The target was a DUF4180 domain-containing protein from Mycetocola: MRLEEIAEHRVMVLPEIGEYVTTPDGMAELIGSLWGQSVTLVAIPRERLDPEFFRLASGVAGEFLQKLVNYRTPVAIIGDITAEVSASAPLHDFVWESNRGTQVWFEPSLDALRERLRA

The starting binder was a nanobody (VHH): QVQLVESGGGLVQAGGSLRLSCAASGFSIRGHDMAWFRRAPGKEREFVAAIDAIYGNTFYTDSVKGRFTISRDHAKNTVSLQMNSLRPEDTAVYYCATKDRDTMKDYWGQGTRVTVSA

Modelled complex:
């Protein structure tokens, strides 16, 4: 992982290659890495998420994102999810609502996230 | 001034139990995430357990799940780590840590040593 300063944010950017963060071990590793870094936001490539994350009925997204919100760490999911959103009205609605808030964002790229944080 | 002081470390045989305590002063633990880390000889500091400030959700590294329990006592302003079924690989200096949710600054204690003999 790496740290990037964008405006007033200290963003921890996870690598695309690694264990899914949606598993218990992956979540514990993520929580531990937030300490000592003064992180204000975590950018998570979609490749680090169990594919079941994008099927809302699985409960994976709800459980994972609620734990990070409870831990007070805003999250940006990075990557192209057009196919998933097109195939699922519930996911489309969830992404739209999330992007209107301040806790969970879906951005097509890291550059898109940078533009949002600098605005 | 924020201070964290760990206690309860010592020598214990494998299979035994030990309870670590972290006394916090200069702030209330009610508003702070609290965690335990450990550093084994010759290794990097690693995450052990955490408890979040708002909901009290707990998180554990896989190697300690089912054996270690993090808890807090608001009246005493302490965080504890109950360590059961100890193994020699649990031998480390254990550090208490907190994160200020407003500033995101981390604070660390001096550590307490745990030695688990075969």
């Amino acid at each position: 992982m790496r740290l990037e300063e964008i405006a007033e944010h200290r963003v921890m950017v996870l690598p695309e290659i690694g264990e899914y963060v949606t598993t218990p071990d992956g979540m514990a590793e993520l929580i531990g890495s937030l300490w000592g870094q003064s992180v204000t936001l975590v950018a998570i490539p979609r490749e680090r998420l169990d594919p079941e994350f994008f099927r809302l009925a699985s409960g994976v997204a709800g459980e994972f994102l609620q734990k990070l919100v409870n831990y007070r760490t805003p999250v940006a999911i990075i990557g192209d999810i057009t196919a998933e959103v097109s195939a699922s009205a519930p996911l489309h609605d969830f992404v739209w609502e999330s992007n209107r808030g301040t806790q969970v964002w879906f951005e097509p790229s890291l550059d898109a996230l940078r533009e949002r944080l600098r605005a | 001034q924020v201070q964290l002081v760990e206690s309860g470390g010592g020598l214990v045989q494998a299979g035994g139990s030990l309870r670590l305590s972290c006394a916090a002063s200069g702030f209330s633990i009610r508003g702070h995430d609290m965690a335990w880390f450990r550093r084994a000889p010759g290794k990097e500091r690693e995450f052990v357990a955490a408890i979040d400030a708002i909901y009290g959700n707990t998180f554990y590294t896989d190697s300690v799940k089912g054996r270690f329990t993090i808890s807090r006592d608001h009246a005493k302003n302490t965080v504890s780590l109950q360590m059961n079924s100890l193994r020699p690989e649990d031998t480390a200096v254990y550090y208490c840590a907190t994160k200020d949710r407003d500033t995101m600054k981390d604070y660390w204690g001096q550590g307490t040593r745990v030695t688990v003999s075969a």

The site lay mostly on the target's helices. One stretch presented P24, D25, M27, A28, I31, G32 and L34 before running into a loop at W35, G36 and Q37. Another presented K67, N70 and Y71, followed by the loop residue R72.

All structures and outcomes described here came from computation, not from measurement. Residues were numbered sequentially along each chain, without an antibody numbering scheme. Each mutant was made from, and compared with, the best design so far, called the template.

## Mutant 1: I54F

I54F, in CDR2, came out about level with the starting design in the prediction. Neither could be placed reliably on the target, so the aromatic ring had no contacts to interpret. Isoleucine stayed.

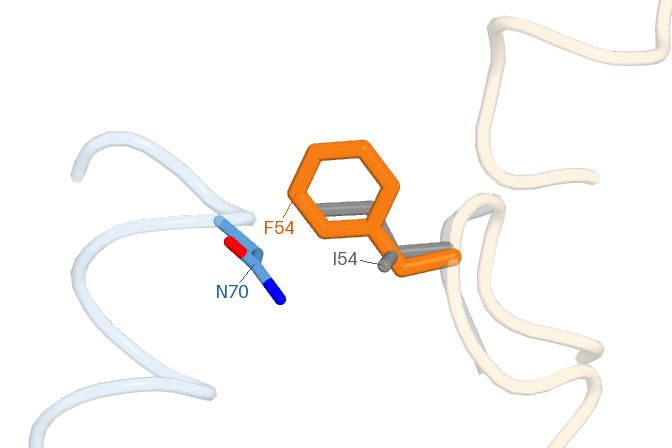
I54F near target N70, with the old binder laid onto the new pose, the old side chain in gray, the new in orange and the target in blue. Throughout, dashed lines are the polar contacts of just the one model drawn; the description keeps to bonds found in a majority of the models.

## Mutant 2: M34S

The CDR1 edit M34S came out ahead in the prediction and was kept. The binder now took a well-defined pose, although its serine only grazed target W35. So little contact hardly explained the gain; the smaller side chain may have helped indirectly, by letting CDR1 settle.

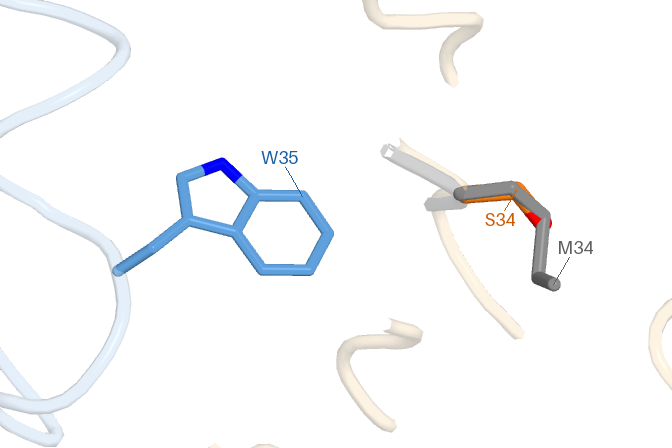
M34S beside target W35.

## Mutant 3: D106N

With D106N in CDR3, the mutant fell far behind in the prediction. The aspartate had rested against target W35 and hydrogen-bonded to the backbone of G36, whereas asparagine left no reliable pose. Since the two are nearly the same size, the charged carboxylate, a stronger hydrogen-bond acceptor, probably mattered.

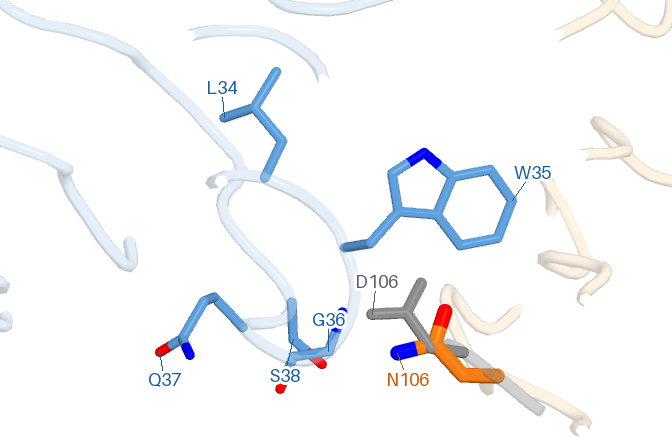
D106N with target L34, W35, G36, Q37 and S38.

## Mutant 4: R101I

R101I, also in CDR3, moved ahead in the prediction and joined the template. The arginine had made a backbone hydrogen bond to target R72, but also brought two positive charges together. Isoleucine kept only the packing against R72, presumably relieving the repulsion. Elsewhere, binder D33 gained a salt bridge to R72 and binder K99 a hydrogen bond to the target's L34 backbone, while binder F59 left target K67.

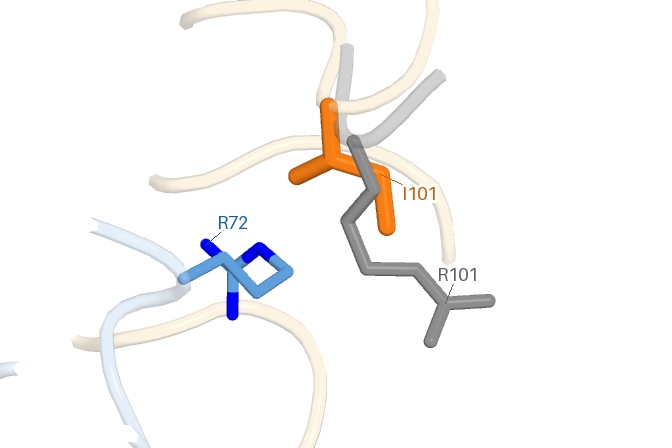
R101I beside target R72.

## Mutant 5: S34Y and D52R

Together, S34Y in CDR1 and D52R in CDR2 came out far behind in the prediction. Binder D52 had lain against target Y71 and formed a salt bridge with R72; the mutant had no dependable pose. Either the reversed charge or the added bulk at position 34 could have been responsible.

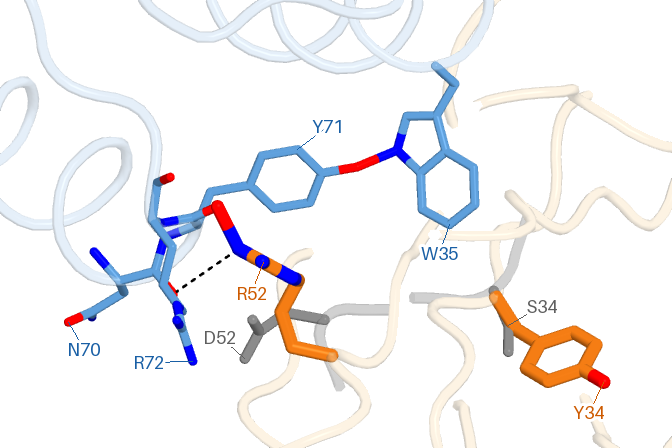
S34Y and D52R with target W35, N70, Y71 and R72.

## Mutant 6: F59H

The prediction put the CDR2 edit F59H behind the template. Phenylalanine had packed against target M27, I31 and Y71, while histidine reached I31 and K67. The smaller, more polar ring seemed a poorer match for this largely hydrophobic surface.

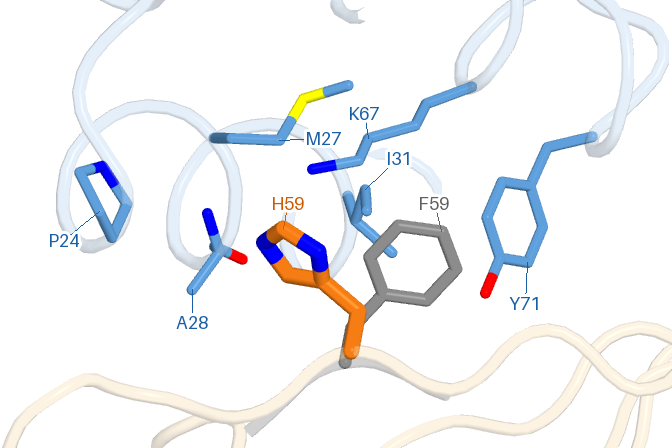
F59H among target P24, M27, A28, I31, K67 and Y71.

## Mutant 7: D52L

D52L finished far behind in the prediction. Leucine is branched like aspartate but could not replace its salt bridge to target R72, and the pose became uncertain. This CDR2 position apparently needed the polar chemistry of the carboxylate.

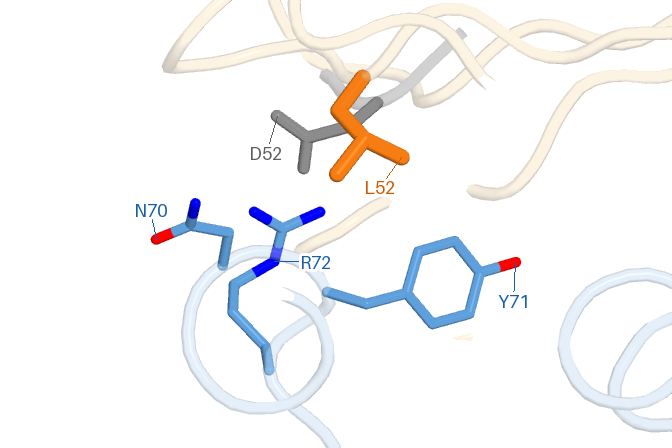
D52L with target N70, Y71 and R72.

## Mutant 8: A97F and D106K

The CDR3 pair A97F and D106K landed far behind in the prediction. Both original residues had touched target W35, and the mutant could not be placed with confidence. Given the result for D106N, losing the aspartate's bond to target G36 was a plausible cause, though the pair did not separate the two effects.

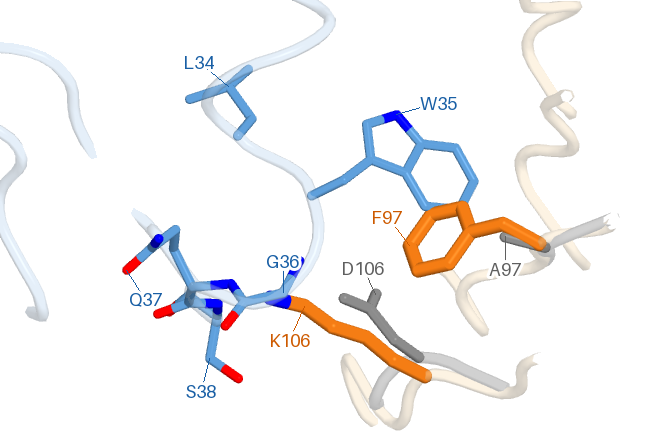
A97F and D106K, with the mutant laid onto the earlier design's pose beside target L34, W35, G36, Q37 and S38.

## Mutant 9: D33N and Y55D

D33N in CDR1 and Y55D in CDR2 came out far ahead in the prediction, and both were carried forward. Binder residue 33 still lay against target W35 and Y71, but exchanged its salt bridge with R72 for a hydrogen bond to the N70 backbone. At binder position 55, packing against N70 became a hydrogen bond.

Binder D52 also gained a hydrogen bond to N70, and binder I54 settled against it. Binder F59 reached target A28, while binder D62 parted from target D25. The network around N70 likely explained the advance, but neither edit could be credited alone.

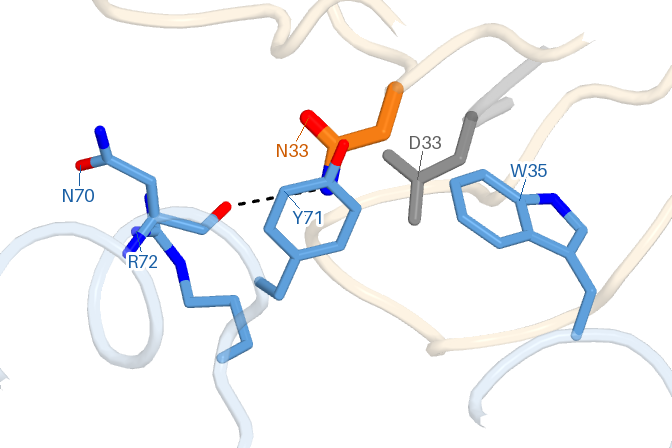
D33N with target W35, N70, Y71 and R72.

## Mutant 10: N33H

N33H pulled ahead in the prediction and became part of the template. Histidine preserved the asparagine's contacts with target W35, Y71 and the N70 backbone, and added packing against N70. Its ring seemed to fill the space better while still hydrogen-bonding. Binder K99 and D62 gained contact with target Y71 and D25, respectively, as binder D52 and W108 lost theirs with Y71 and W35.

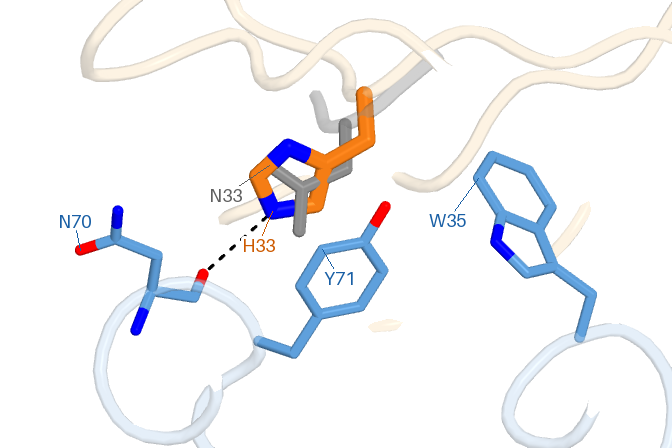
N33H with target W35, N70 and Y71.

## Mutant 11: N57Q

N57Q, in CDR2, drew roughly level in the prediction and was not kept. Asparagine had only brushed target K67, whereas the longer glutamine packed against it and made a hydrogen bond. Binder D62 meanwhile lost touch with target D25. A bond between two flexible side chains may have been worth little.

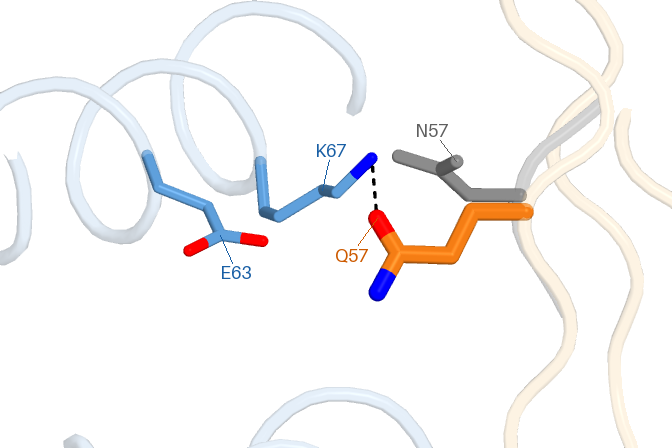
N57Q near target E63 and K67.

## Mutant 12: A97F

On its own, A97F came out behind in the prediction. The ring kept alanine's contact with target W35 and extended to G36, and new contacts appeared elsewhere with target I31 and Y71. However, binder H33 and D52 both lost their hydrogen bonds to N70, suggesting that the bulk shifted the binder away from more valuable interactions.

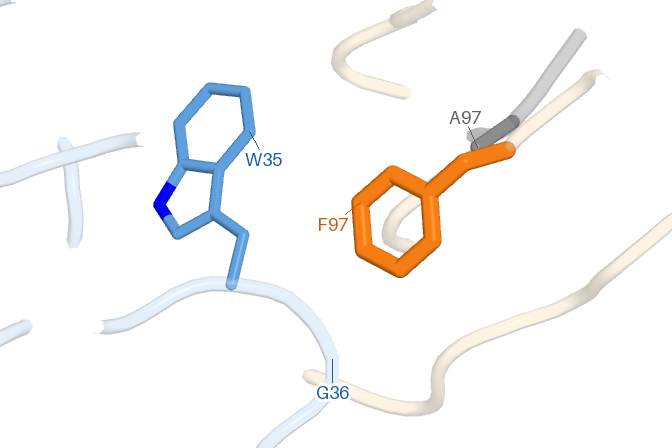
A97F beside target W35 and G36.

## Mutant 13: D52R

The single edit D52R trailed far behind in the prediction. In this template the aspartate had touched and hydrogen-bonded to target N70; with arginine, no trustworthy pose emerged. A long, positive side chain probably fitted badly in a region flanked by target K67 and R72.

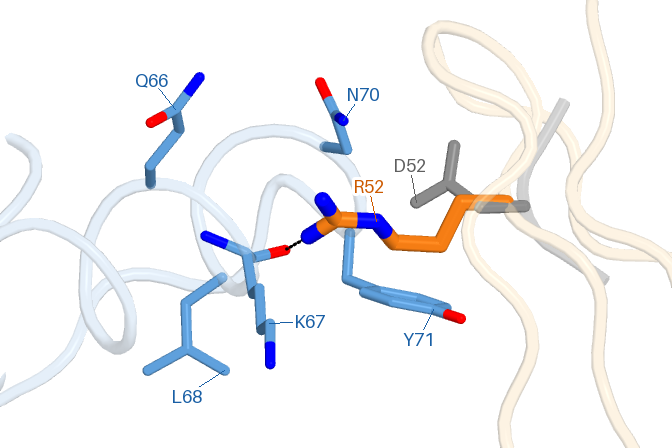
D52R with target Q66, K67, L68, N70 and Y71.

## Mutant 14: D102E

D102E, in CDR3, left the prediction essentially unchanged, and aspartate stayed. Its salt bridge to target R72 gave way to a backbone hydrogen bond with the same residue, which suggested that this particular bridge was replaceable.

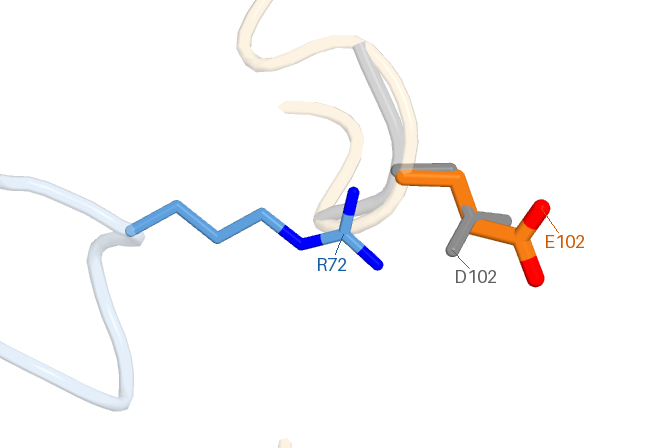
D102E beside target R72.

## Mutant 15: A35W and D106V

Combining A35W in CDR1 with D106V in CDR3 put the mutant far behind in the prediction. The binder's new tryptophan packed against target W35, as alanine had, and added contact with Y71 and a hydrogen bond to the I31 backbone. Valine touched target G36 and Q37 but lacked aspartate's bond to G36.

Binder H33 and A97 also lost contact with target W35, and new salt bridges from binder D52 and D55 to target K67 did not compensate. Crowding, the missing hydrogen bond or both could have caused the decline.

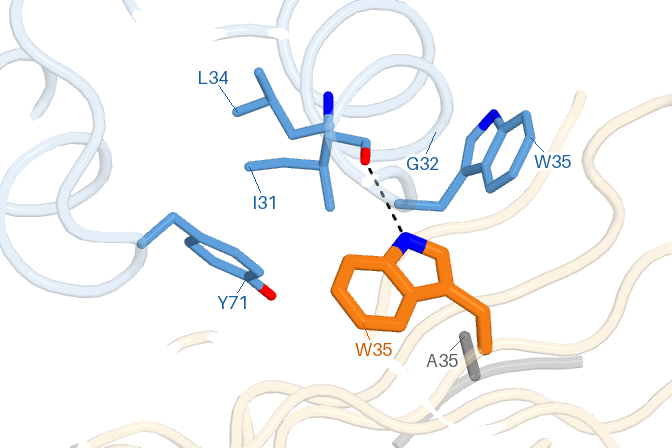
Binder edit A35W with target I31, G32, L34, W35 and Y71.

## Mutant 16: D52T

D52T came out far behind in the prediction. Threonine lay against target Y71 instead of bonding to N70. Binder H33 switched its hydrogen bond from the backbone of N70 to that of Y71, and binder K99 and M104 lost their packing on Y71. Even a small polar substitute seemed unable to maintain the network around aspartate.

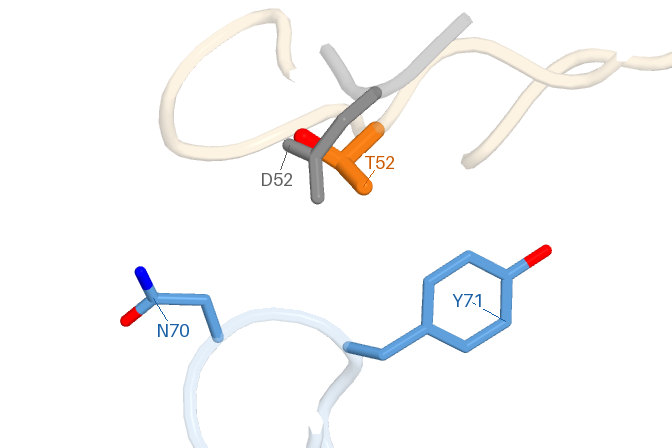
D52T with target N70 and Y71.

## The final design

The best design was mutant 10, which carried M34S, R101I, Y55D and histidine in place of D33: QVQLVESGGGLVQAGGSLRLSCAASGFSIRGHHSAWFRRAPGKEREFVAAIDAIDGNTFYTDSVKGRFTISRDHAKNTVSLQMNSLRPEDTAVYYCATKDIDTMKDYWGQGTRVTVSA

It came out far ahead of the start in the prediction, with a confidently modelled interface.

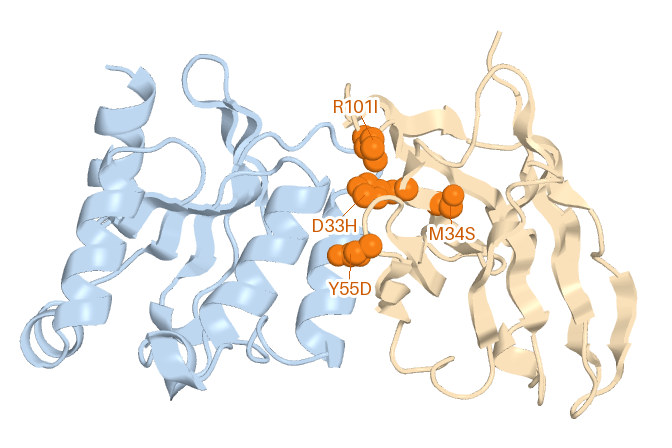
The whole final complex, with the target in pale blue, the binder in pale orange and side chains that differ from the start as orange spheres.

## What the target wanted

The predictions favored short polar side chains around target N70: histidine at binder position 33 and aspartate at 52, accompanied by an aspartate at 55 that was never tested alone. Around target W35, they favored binder F37 and K99 alongside small residues at 34, 97 and possibly 35, with binder D106 and K99 hydrogen-bonding to the neighboring target backbone.

The hydrophobic helix face at target M27, A28 and I31 suited phenylalanine at binder position 59. Target R72 suited an uncharged residue at binder position 101, with either acidic residue at 102.

The predictions disfavored replacing binder D52 or D106, placing positive charge near target R72, and crowding target W35. Extra contacts did not pay when they came at the expense of the hydrogen bonds to target N70 or G36.